A tryptophan near the start of a helix was the most distinctive residue of this site on the WYL domain-containing protein from Desulfotruncus arcticus. The binder was a 67-residue minibinder with three helices. All the structures and effects on binding described here came from a predictive model, and none from the bench.

The target sequence was: MEKDLEKRWGISSDQELDVVIHFKSTTWHRTALERLRADVSRRQVCNNNCKLANQEDGSIILYDKVEGLSEFAHWIRSYGDAAEIVKPESLREIMAGTGRKMLERYGQGGRGNE

The starting binder was: SIDYDNLNPSEKEVAQAISDAFYESYKEGDEDILPELLDRVVADFAGDPANLKFILKVMEDWDEKYQ

A model of the two together, with the target as the first chain:
């Protein structure tokens, strides 16, 4: 098993990082954005760092300061295609792995050799 | 990218199933079940090759945005 990586998992201190997430505002994503606003309202009760900024094009930017990027990614992933991580790069890499694994699983039969 | 406002009815069903899988993974609190939930979406819809092609397009779009 991935023994040494699992030991690093046990190191407890997470650094607080600034996160920036872009939410697209298409008609199809409207329900996700309504849920986002409700979720952020609840999150803001005890979190002064969590903010939404409406953009001129109708999209929304979420700003926050986060410890534990994996748990945060888990939440943001629930918005599916509506959300794109802008910062930080470590969070973008967490999100990238989701699609890559599925594409490798189901796309291999139609491609050339690896 | 995918034009979600112009999906045909079959694509809407598939897109909704994918969205539900991401949300269910979050509600379960277990990141590890997402691959299994997405496998179920493929099993449910990929009897029609057009649906499989659309699923792959959604996954490619995801991968591309983070490149």
């Amino acid at each position: 098993m991935e023994k040494d990586l699992e030991k690093r998992w046990g190191i407890s201190s997470d650094q607080e990082l600034d996160v920036v997430i872009h939410f697209k505002s298409t008609t199809w994503h409207r329900t996700a954005l309504e849920r986002l606003r409700a979720d952020v309202s609840r999150r803001q009760v005890c979190n002064n760092n969590c903010k939404l900024a409406n953009q001129e094009d109708g999209s929304i930017i979420l700003y926050d300061k986060v410890e534990g990027l994996s748990e945060f990614a888990h939440w943001i992933r629930s918005y599916g295609d509506a959300a794109e991580i802008v910062k930080p790069e470590s969070l973008r890499e967490i999100m990238a792995g989701t699609g890559r694994k599925m594409l490798e699983r189901y796309g291999q039969g139609g491609r050339g050799n690896e | 990218s995918i034009d979600y406002d112009n999906l045909n009815p079959s694509e809407k069903e598939v897109a909704q199933a994918i969205s539900d899988a991401f949300y269910e993974s979050y509600k379960e609190g277990d990141e590890d079940i997402l691959p299994e939930l997405l496998d179920r979406v493929v099993a449910d819809f990929a009897g029609d090759p057009a649906n499989l092609k659309f699923i792959l397009k959604v996954m490619e779009d995801w991968d591309e945005k983070y490149q």

That tryptophan, the target's W28, met the binder's opening loop and first helix. The first helix also lay against the target's H74 to G80, while the second and third met the target helix running from R92 to Y106. Each mutant carried two binder edits and was compared with the baseline, the best design up to that point.

The first mutant changed F to R at position 22, which had packed on the target's R77 and G80, and D to E at position 30, which had grazed its H74. It was predicted to destabilize the complex severely. The new arginine hydrogen-bonded to the target's T98 but sat beside R77, probably at a cost in charge repulsion. The glutamate found no steady partner.

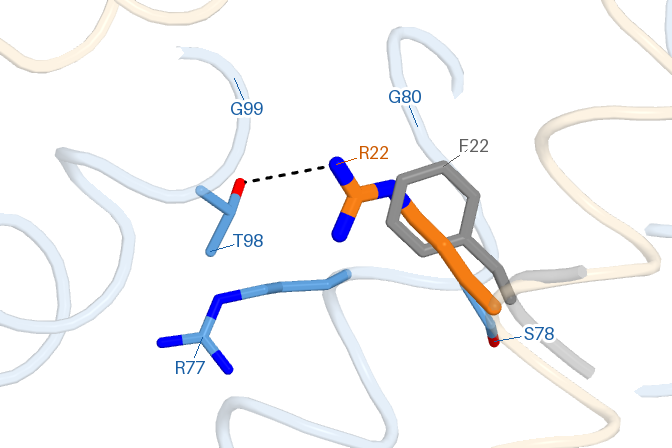
F to R at position 22 near the target's R77, S78 and T98, with the old side chain gray, the new one orange and target residues blue. These views use one predicted model apiece and draw its polar contacts as dashes; the discussion ignores those that don't recur across predictions.

Next came G to S at position 29, a loop residue that brushed the target's H74, with M to D at position 59, which rested on its M102. This mutant scored far below the baseline. It could not be placed with confidence, so any explanation was tentative, but a carboxylate would be a poor partner for a methionine.

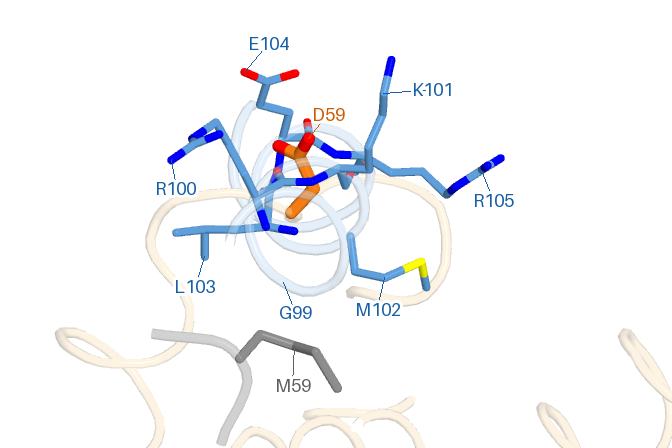
M to D at position 59, laid onto the earlier pose near the target's M102 and L103.

E to M at position 31, which packed on the target's H74, was paired with E to D at position 60, which lay on its L103 and formed a salt bridge with R111. Predicted affinity decreased. The methionine kept H74 and added S70, but the aspartate, apparently too short, lost the salt bridge and most of its hold on L103.

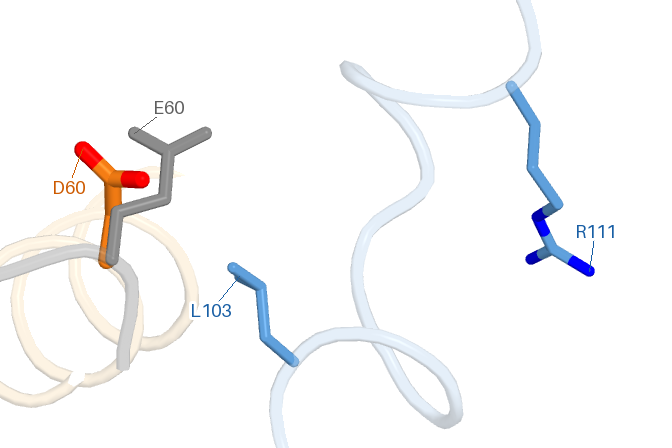
E to D at position 60, with the target's L103 and R111.

In the first helix, Q to I at position 16 replaced a residue skimming the target's W28, and Y to F at position 23 replaced one lying on its R35. The modelled interface deteriorated. Both new side chains packed on those same partners, leaving no clear local cause, although the binder's Y4 lost its hydrogen bond to the target's D81.

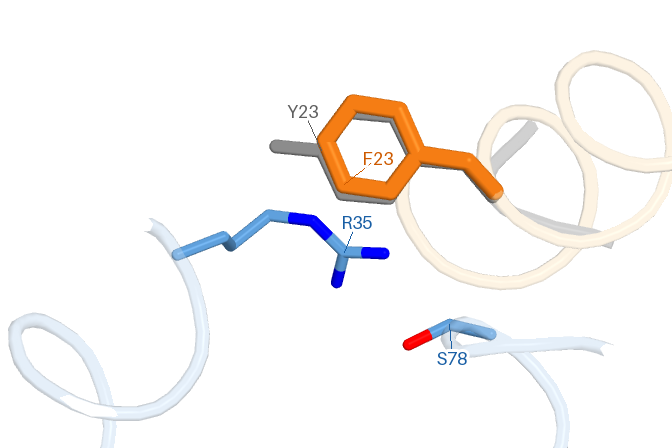
Y to F at position 23, with the target's R35 and S78.

Another mutant combined K to Q at position 12, which had no steady contact, with D to A at position 63, which lightly touched the target's A96, R100 and L103. It was predicted to stabilize the complex and became the baseline. The alanine settled on the target's G99, and the glutamine just reached W28. A small uncharged group may have fitted against that helix better, though neither edit was tested alone.

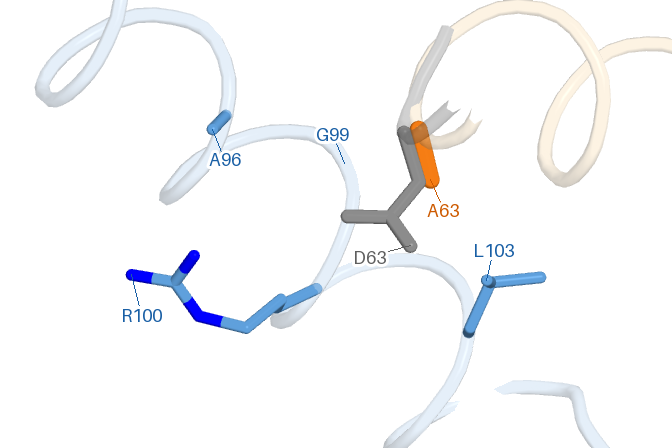
D to A at position 63, among the target's A96, G99, R100 and L103.

Y to I at position 26 removed a ring from the target's H74, W75 and S78, while L to F at position 38 enlarged a residue touching its M102 and Y106. The pair was predicted to be strongly deleterious. The binder shifted, putting the isoleucine on the target's W9 and L69 and the phenylalanine on T98 and M102, and packing on W28 was lost. Either change in shape could have unseated it.

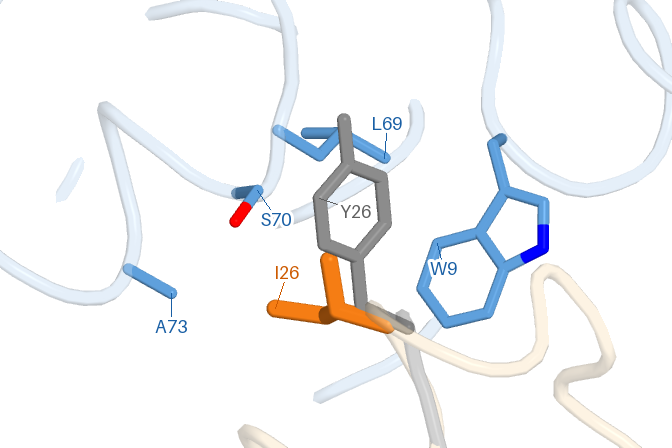
Y to I at position 26, with the old binder laid onto the new pose near the target's W9 and L69.

V to T at position 42, which packed on the target's Y106, accompanied Y to F at position 66, which spanned its E84, I85, R92, M95 and A96 and hydrogen-bonded to the I85 backbone. Predicted affinity decreased sharply. The threonine hardly reached Y106, and the phenylalanine kept only M95, suggesting that the tyrosine's hydroxyl had helped hold the ring in place.

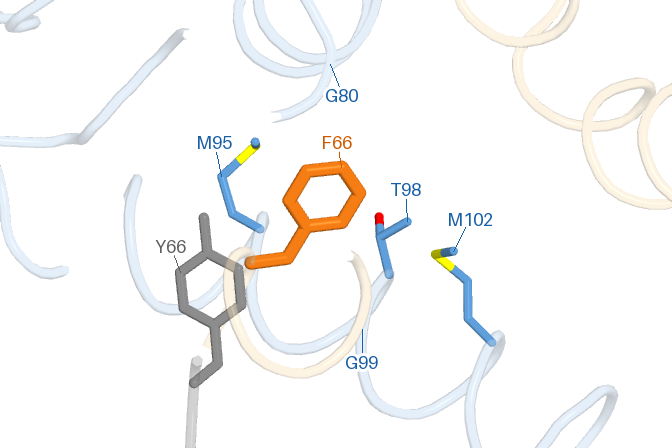
Y to F at position 66, with the old binder laid onto the new pose near the target's M95 and T98.

L to A at position 34, which had no regular partner, came with W to F at position 62, which lay among the target's R77, G80, D81, M95, T98, G99 and M102 and hydrogen-bonded to the M95 backbone. The mutant scored below the baseline. The alanine made no steady contact, while the phenylalanine gave up R77, D81 and the hydrogen bond. The smaller ring, lacking the indole NH, was the likelier cause.

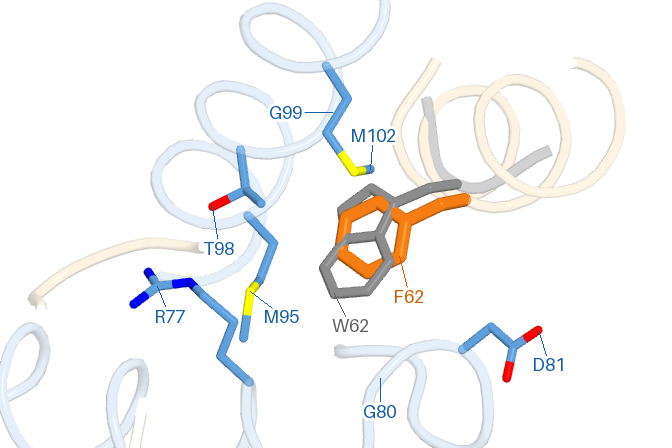
W to F at position 62, surrounded by the target's R77, G80, M95, T98 and M102.

L to I at position 7, at the fringe of the target's W28, was tried with Y to F at position 26, which packed on its H74, W75 and S78. The modelled interface deteriorated markedly. Both residues kept their partners, and although the binder's E31 came off the target's R77, the contacts did not explain so large a drop.

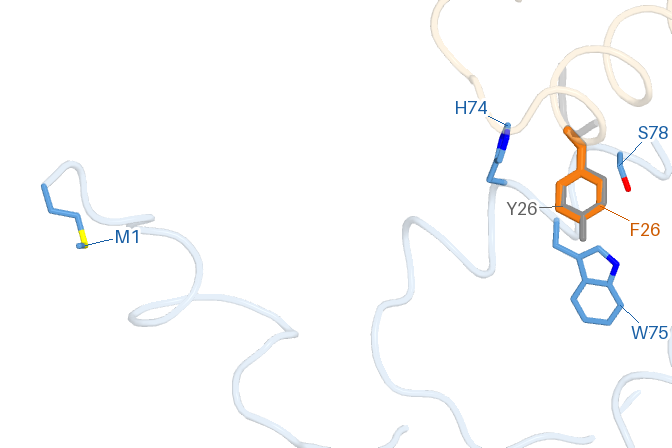
Y to F at position 26, with the target's H74, W75 and S78.

Two loop edits followed, L to N at position 7 and D to E at position 30, where the old residues had grazed the target's W28 and H74, respectively. They were predicted to be deleterious. The glutamate still brushed H74, but the asparagine left W28, and the binder's Y4 lost the target's H29 and D81. The leucine may have helped organize the opening loop.

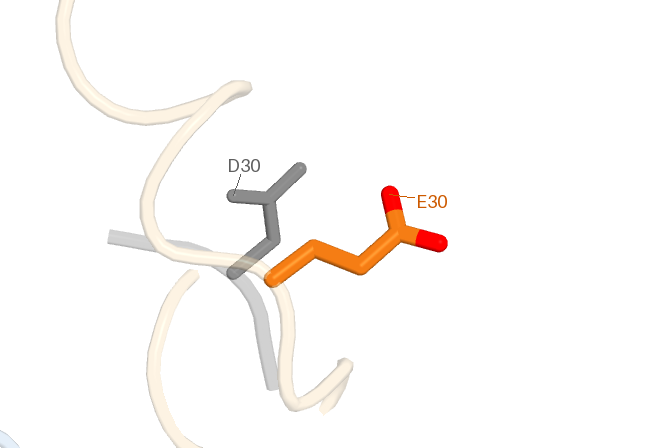
D to E at position 30, with no target residue close enough to be drawn.

P to D at position 35, which packed on the target's R105 and made a backbone hydrogen bond to Y106, was combined with M to I at position 59, which lay on its M102, L103 and Y106. Predicted affinity increased, and both edits were carried forward. Each kept its partners, while the binder's A63 gained the target's L103. A less flexible hydrophobe at 59, or an acid near R105, may have helped.

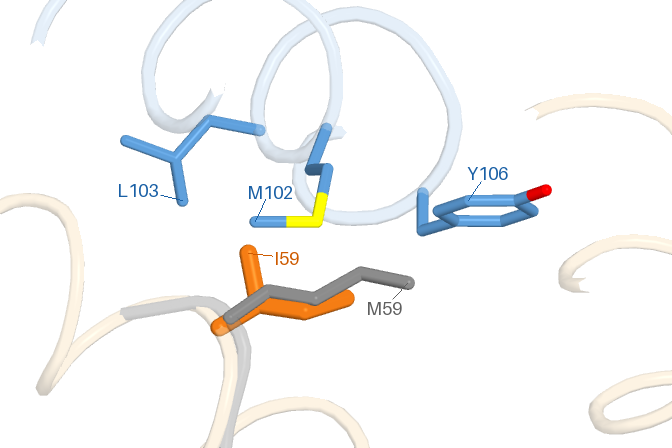
M to I at position 59, against the target's M102, L103 and Y106.

I to V at position 33, which lacked steady target contact, went with D to F at position 35, where the aspartate had lain on the target's R105 and bonded through its backbone to Y106. This mutant scored above the baseline and replaced it. The valine stayed clear of the target, but the phenylalanine added K101 and M102, plausibly by covering their nonpolar stretches. The binder's E31 also gained a hydrogen bond to the target's T98 and a salt bridge with K101.

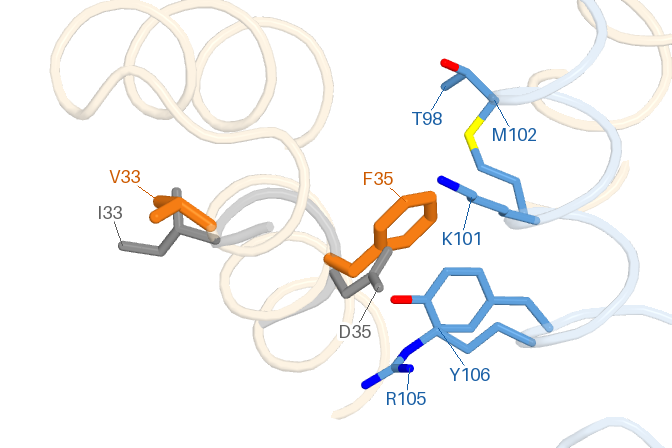
D to F at position 35 and I to V at position 33, with the target's K101, M102, R105 and Y106.

Y to S at position 26 and Y to Q at position 66 removed the rings lying on the target's H74, W75 and S78 and between its I85 and M95, respectively. The mutant was predicted to destabilize the complex. The serine kept only S78, and the glutamine only M95 and A96, without the bond to I85. Lost aromatic packing was the probable cost.

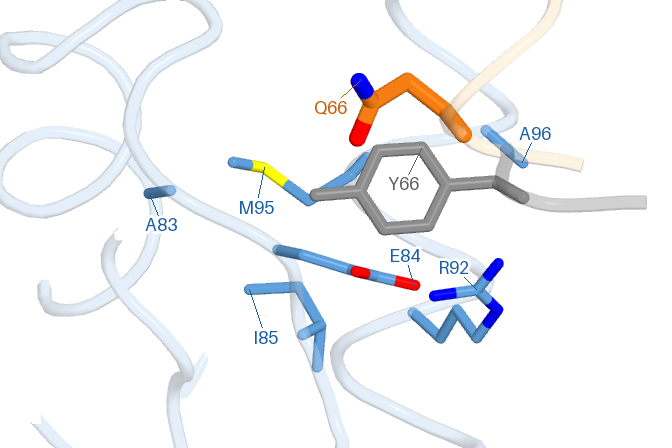
Y to Q at position 66, with the target's E84, I85, R92, M95 and A96.

Y to F at position 26, on the target's H74, W75 and S78, returned alongside A to E at position 63, which touched its L103. The pair was predicted to be neutral, and the baseline stood. The phenylalanine kept its partners, while the glutamate added G99 and R100, including a hydrogen bond to the R100 backbone. Unless the effects cancelled, the hydroxyl at 26 mattered little here, casting suspicion on the position 7 edit in the earlier pairing.

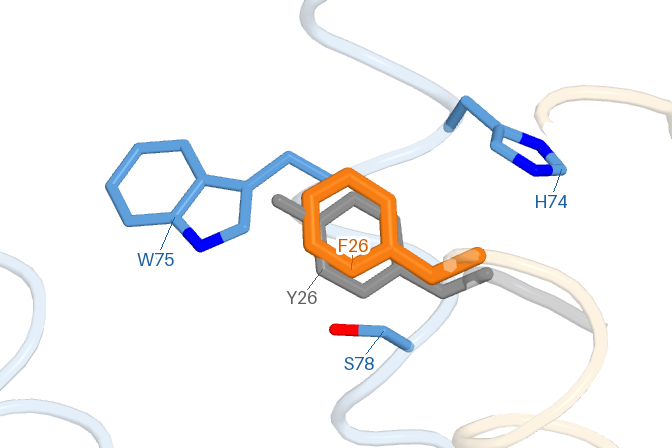
Y to F at position 26, beside the target's H74, W75 and S78.

W to F at position 62, the residue bonded to the target's M95 backbone, was then paired with K to Q at position 65, which contacted its A83, E84 and R92. Predicted affinity decreased. The glutamine kept those partners and added a hydrogen bond to K24, whereas the phenylalanine again lost R77 and the M95 bond. The repetition pointed toward a preference for tryptophan.

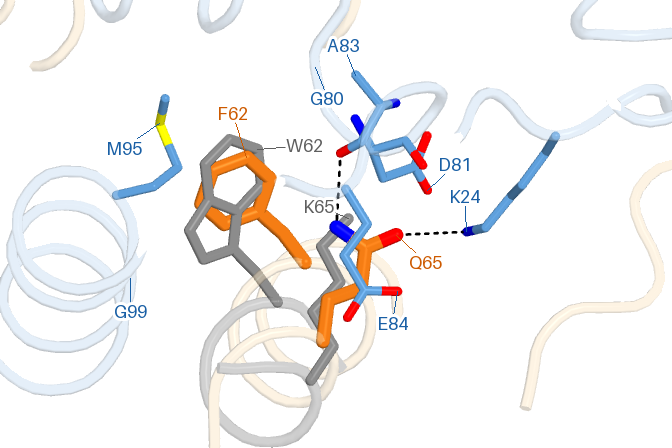
W to F at position 62 and K to Q at position 65, with the target's K24, G80, A83, E84 and M95.

F to L at position 22, which packed on the target's R77, G80 and M102, was joined by F to L at position 35, which covered its K101, M102 and R105. The modelled interface deteriorated. The first leucine traded G80 and M102 for S78, and the second lost K101. Flat rings seemed to cover these surfaces better.

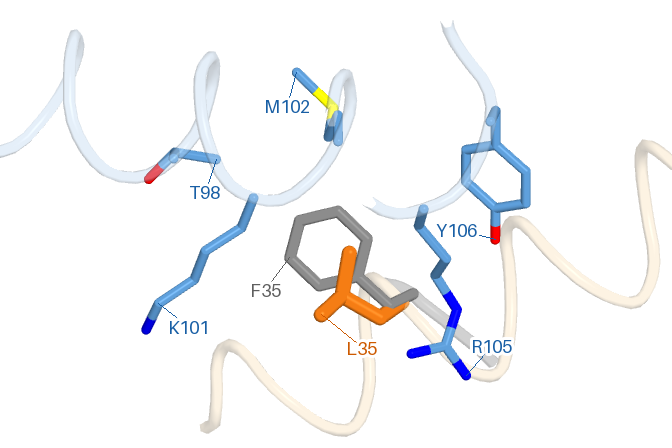
F to L at position 35, with the target's K101, M102, R105 and Y106.

Y to L at position 4 replaced a ring that touched the target's T26, W28 and H29 and hydrogen-bonded to D81, and L to E at position 7 replaced a glancing contact with W28. The mutant scored below the baseline. Neither new residue held the target, and the binder's D5 lost its bond to the target's T27 backbone, suggesting that the loop had come loose.

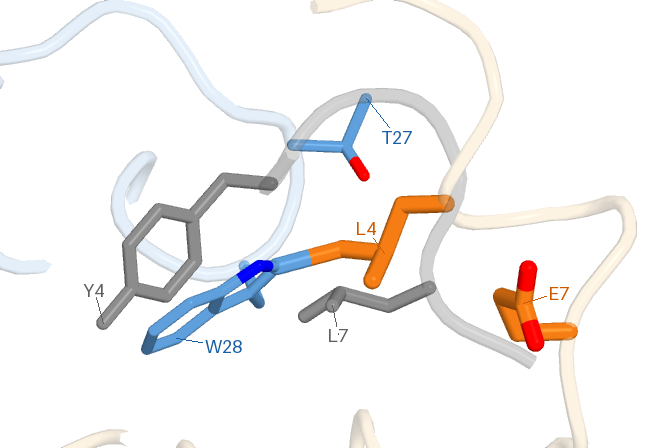
Y to L at position 4 and L to E at position 7, with the old binder laid onto the new pose near the target's T27 and W28.

D to R at position 39, which formed a salt bridge with the target's R105 and hydrogen bonds with Y106, was combined with Y to H at position 66, which lay between its I85 and M95. A large destabilization was predicted. The arginine still touched Y106 but lost the salt bridge, and the histidine kept the I85 bond but lost R92. The charge reversal was the natural suspect, though the binder's W62 also lost its bond to the target's M95.

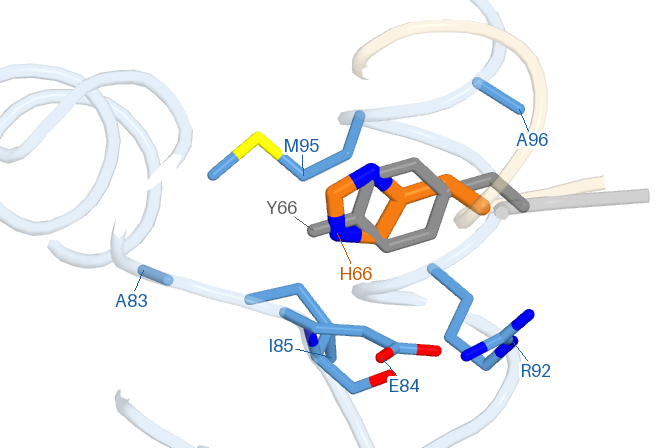
Y to H at position 66, with the target's E84, I85, R92, M95 and A96.

L to H at position 7, at the edge of the target's W28, came with L to N at position 38, which packed on its M102 and Y106. Predicted affinity decreased steeply. The histidine packed on W28 and the asparagine hydrogen-bonded to Y106, but the binder shifted, and its Y4 left the target's T26, W28 and H29. Polar contacts apparently did not make up for the leucines.

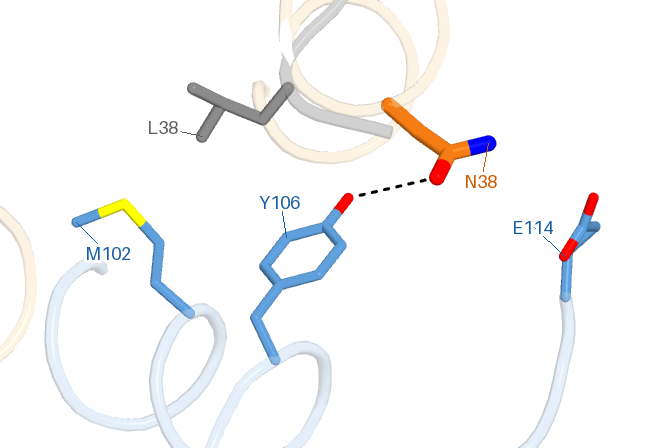
L to N at position 38, with the target's M102, Y106 and E114.

The best design overall carried K to Q at position 12, I to V at position 33, P to F at position 35 (by way of D), M to I at position 59 and D to A at position 63. It scored far above the starting binder, with a confidently predicted interface.

Its sequence was: SIDYDNLNPSEQEVAQAISDAFYESYKEGDEDVLFELLDRVVADFAGDPANLKFILKVIEDWAEKYQ

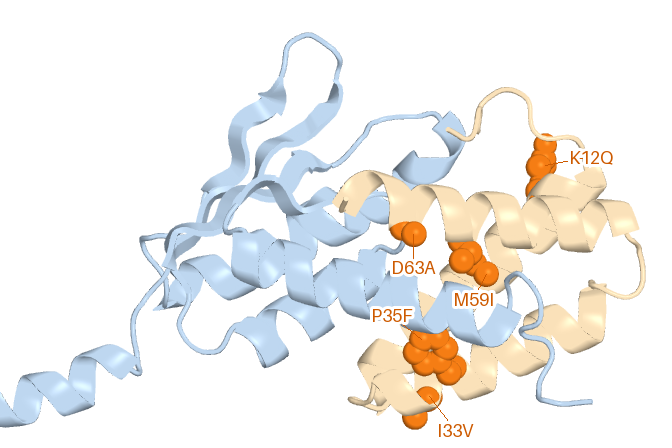
The whole final complex, with the target pale blue, the binder pale orange and side chains that differ from the start as orange spheres.

With every edit made in a pair, the lessons for single positions remained inferences. The predictions favored a set of aromatic anchors on the binder: Y4 at the target's W28 and D81, F22 on its R77 and G80, a ring at 26 over its H74, W75 and S78, and W62 and Y66, hydrogen-bonded to the target's M95 and I85 backbones, respectively. Around the target's M102, L103 and Y106 they favored nonpolar binder residues, namely F35, L38, V42 and I59, with alanine or glutamate tolerated at 63. Acids at binder positions 31 and 39 suited the target's K101 and R105, and leucine was best left at 7. The changes to avoid were positive charges beside the target's R77 or R105, polar groups on its M102 and Y106 patch, and aromatic anchors that were shrunk or stripped of their hydrogen bonds to the target.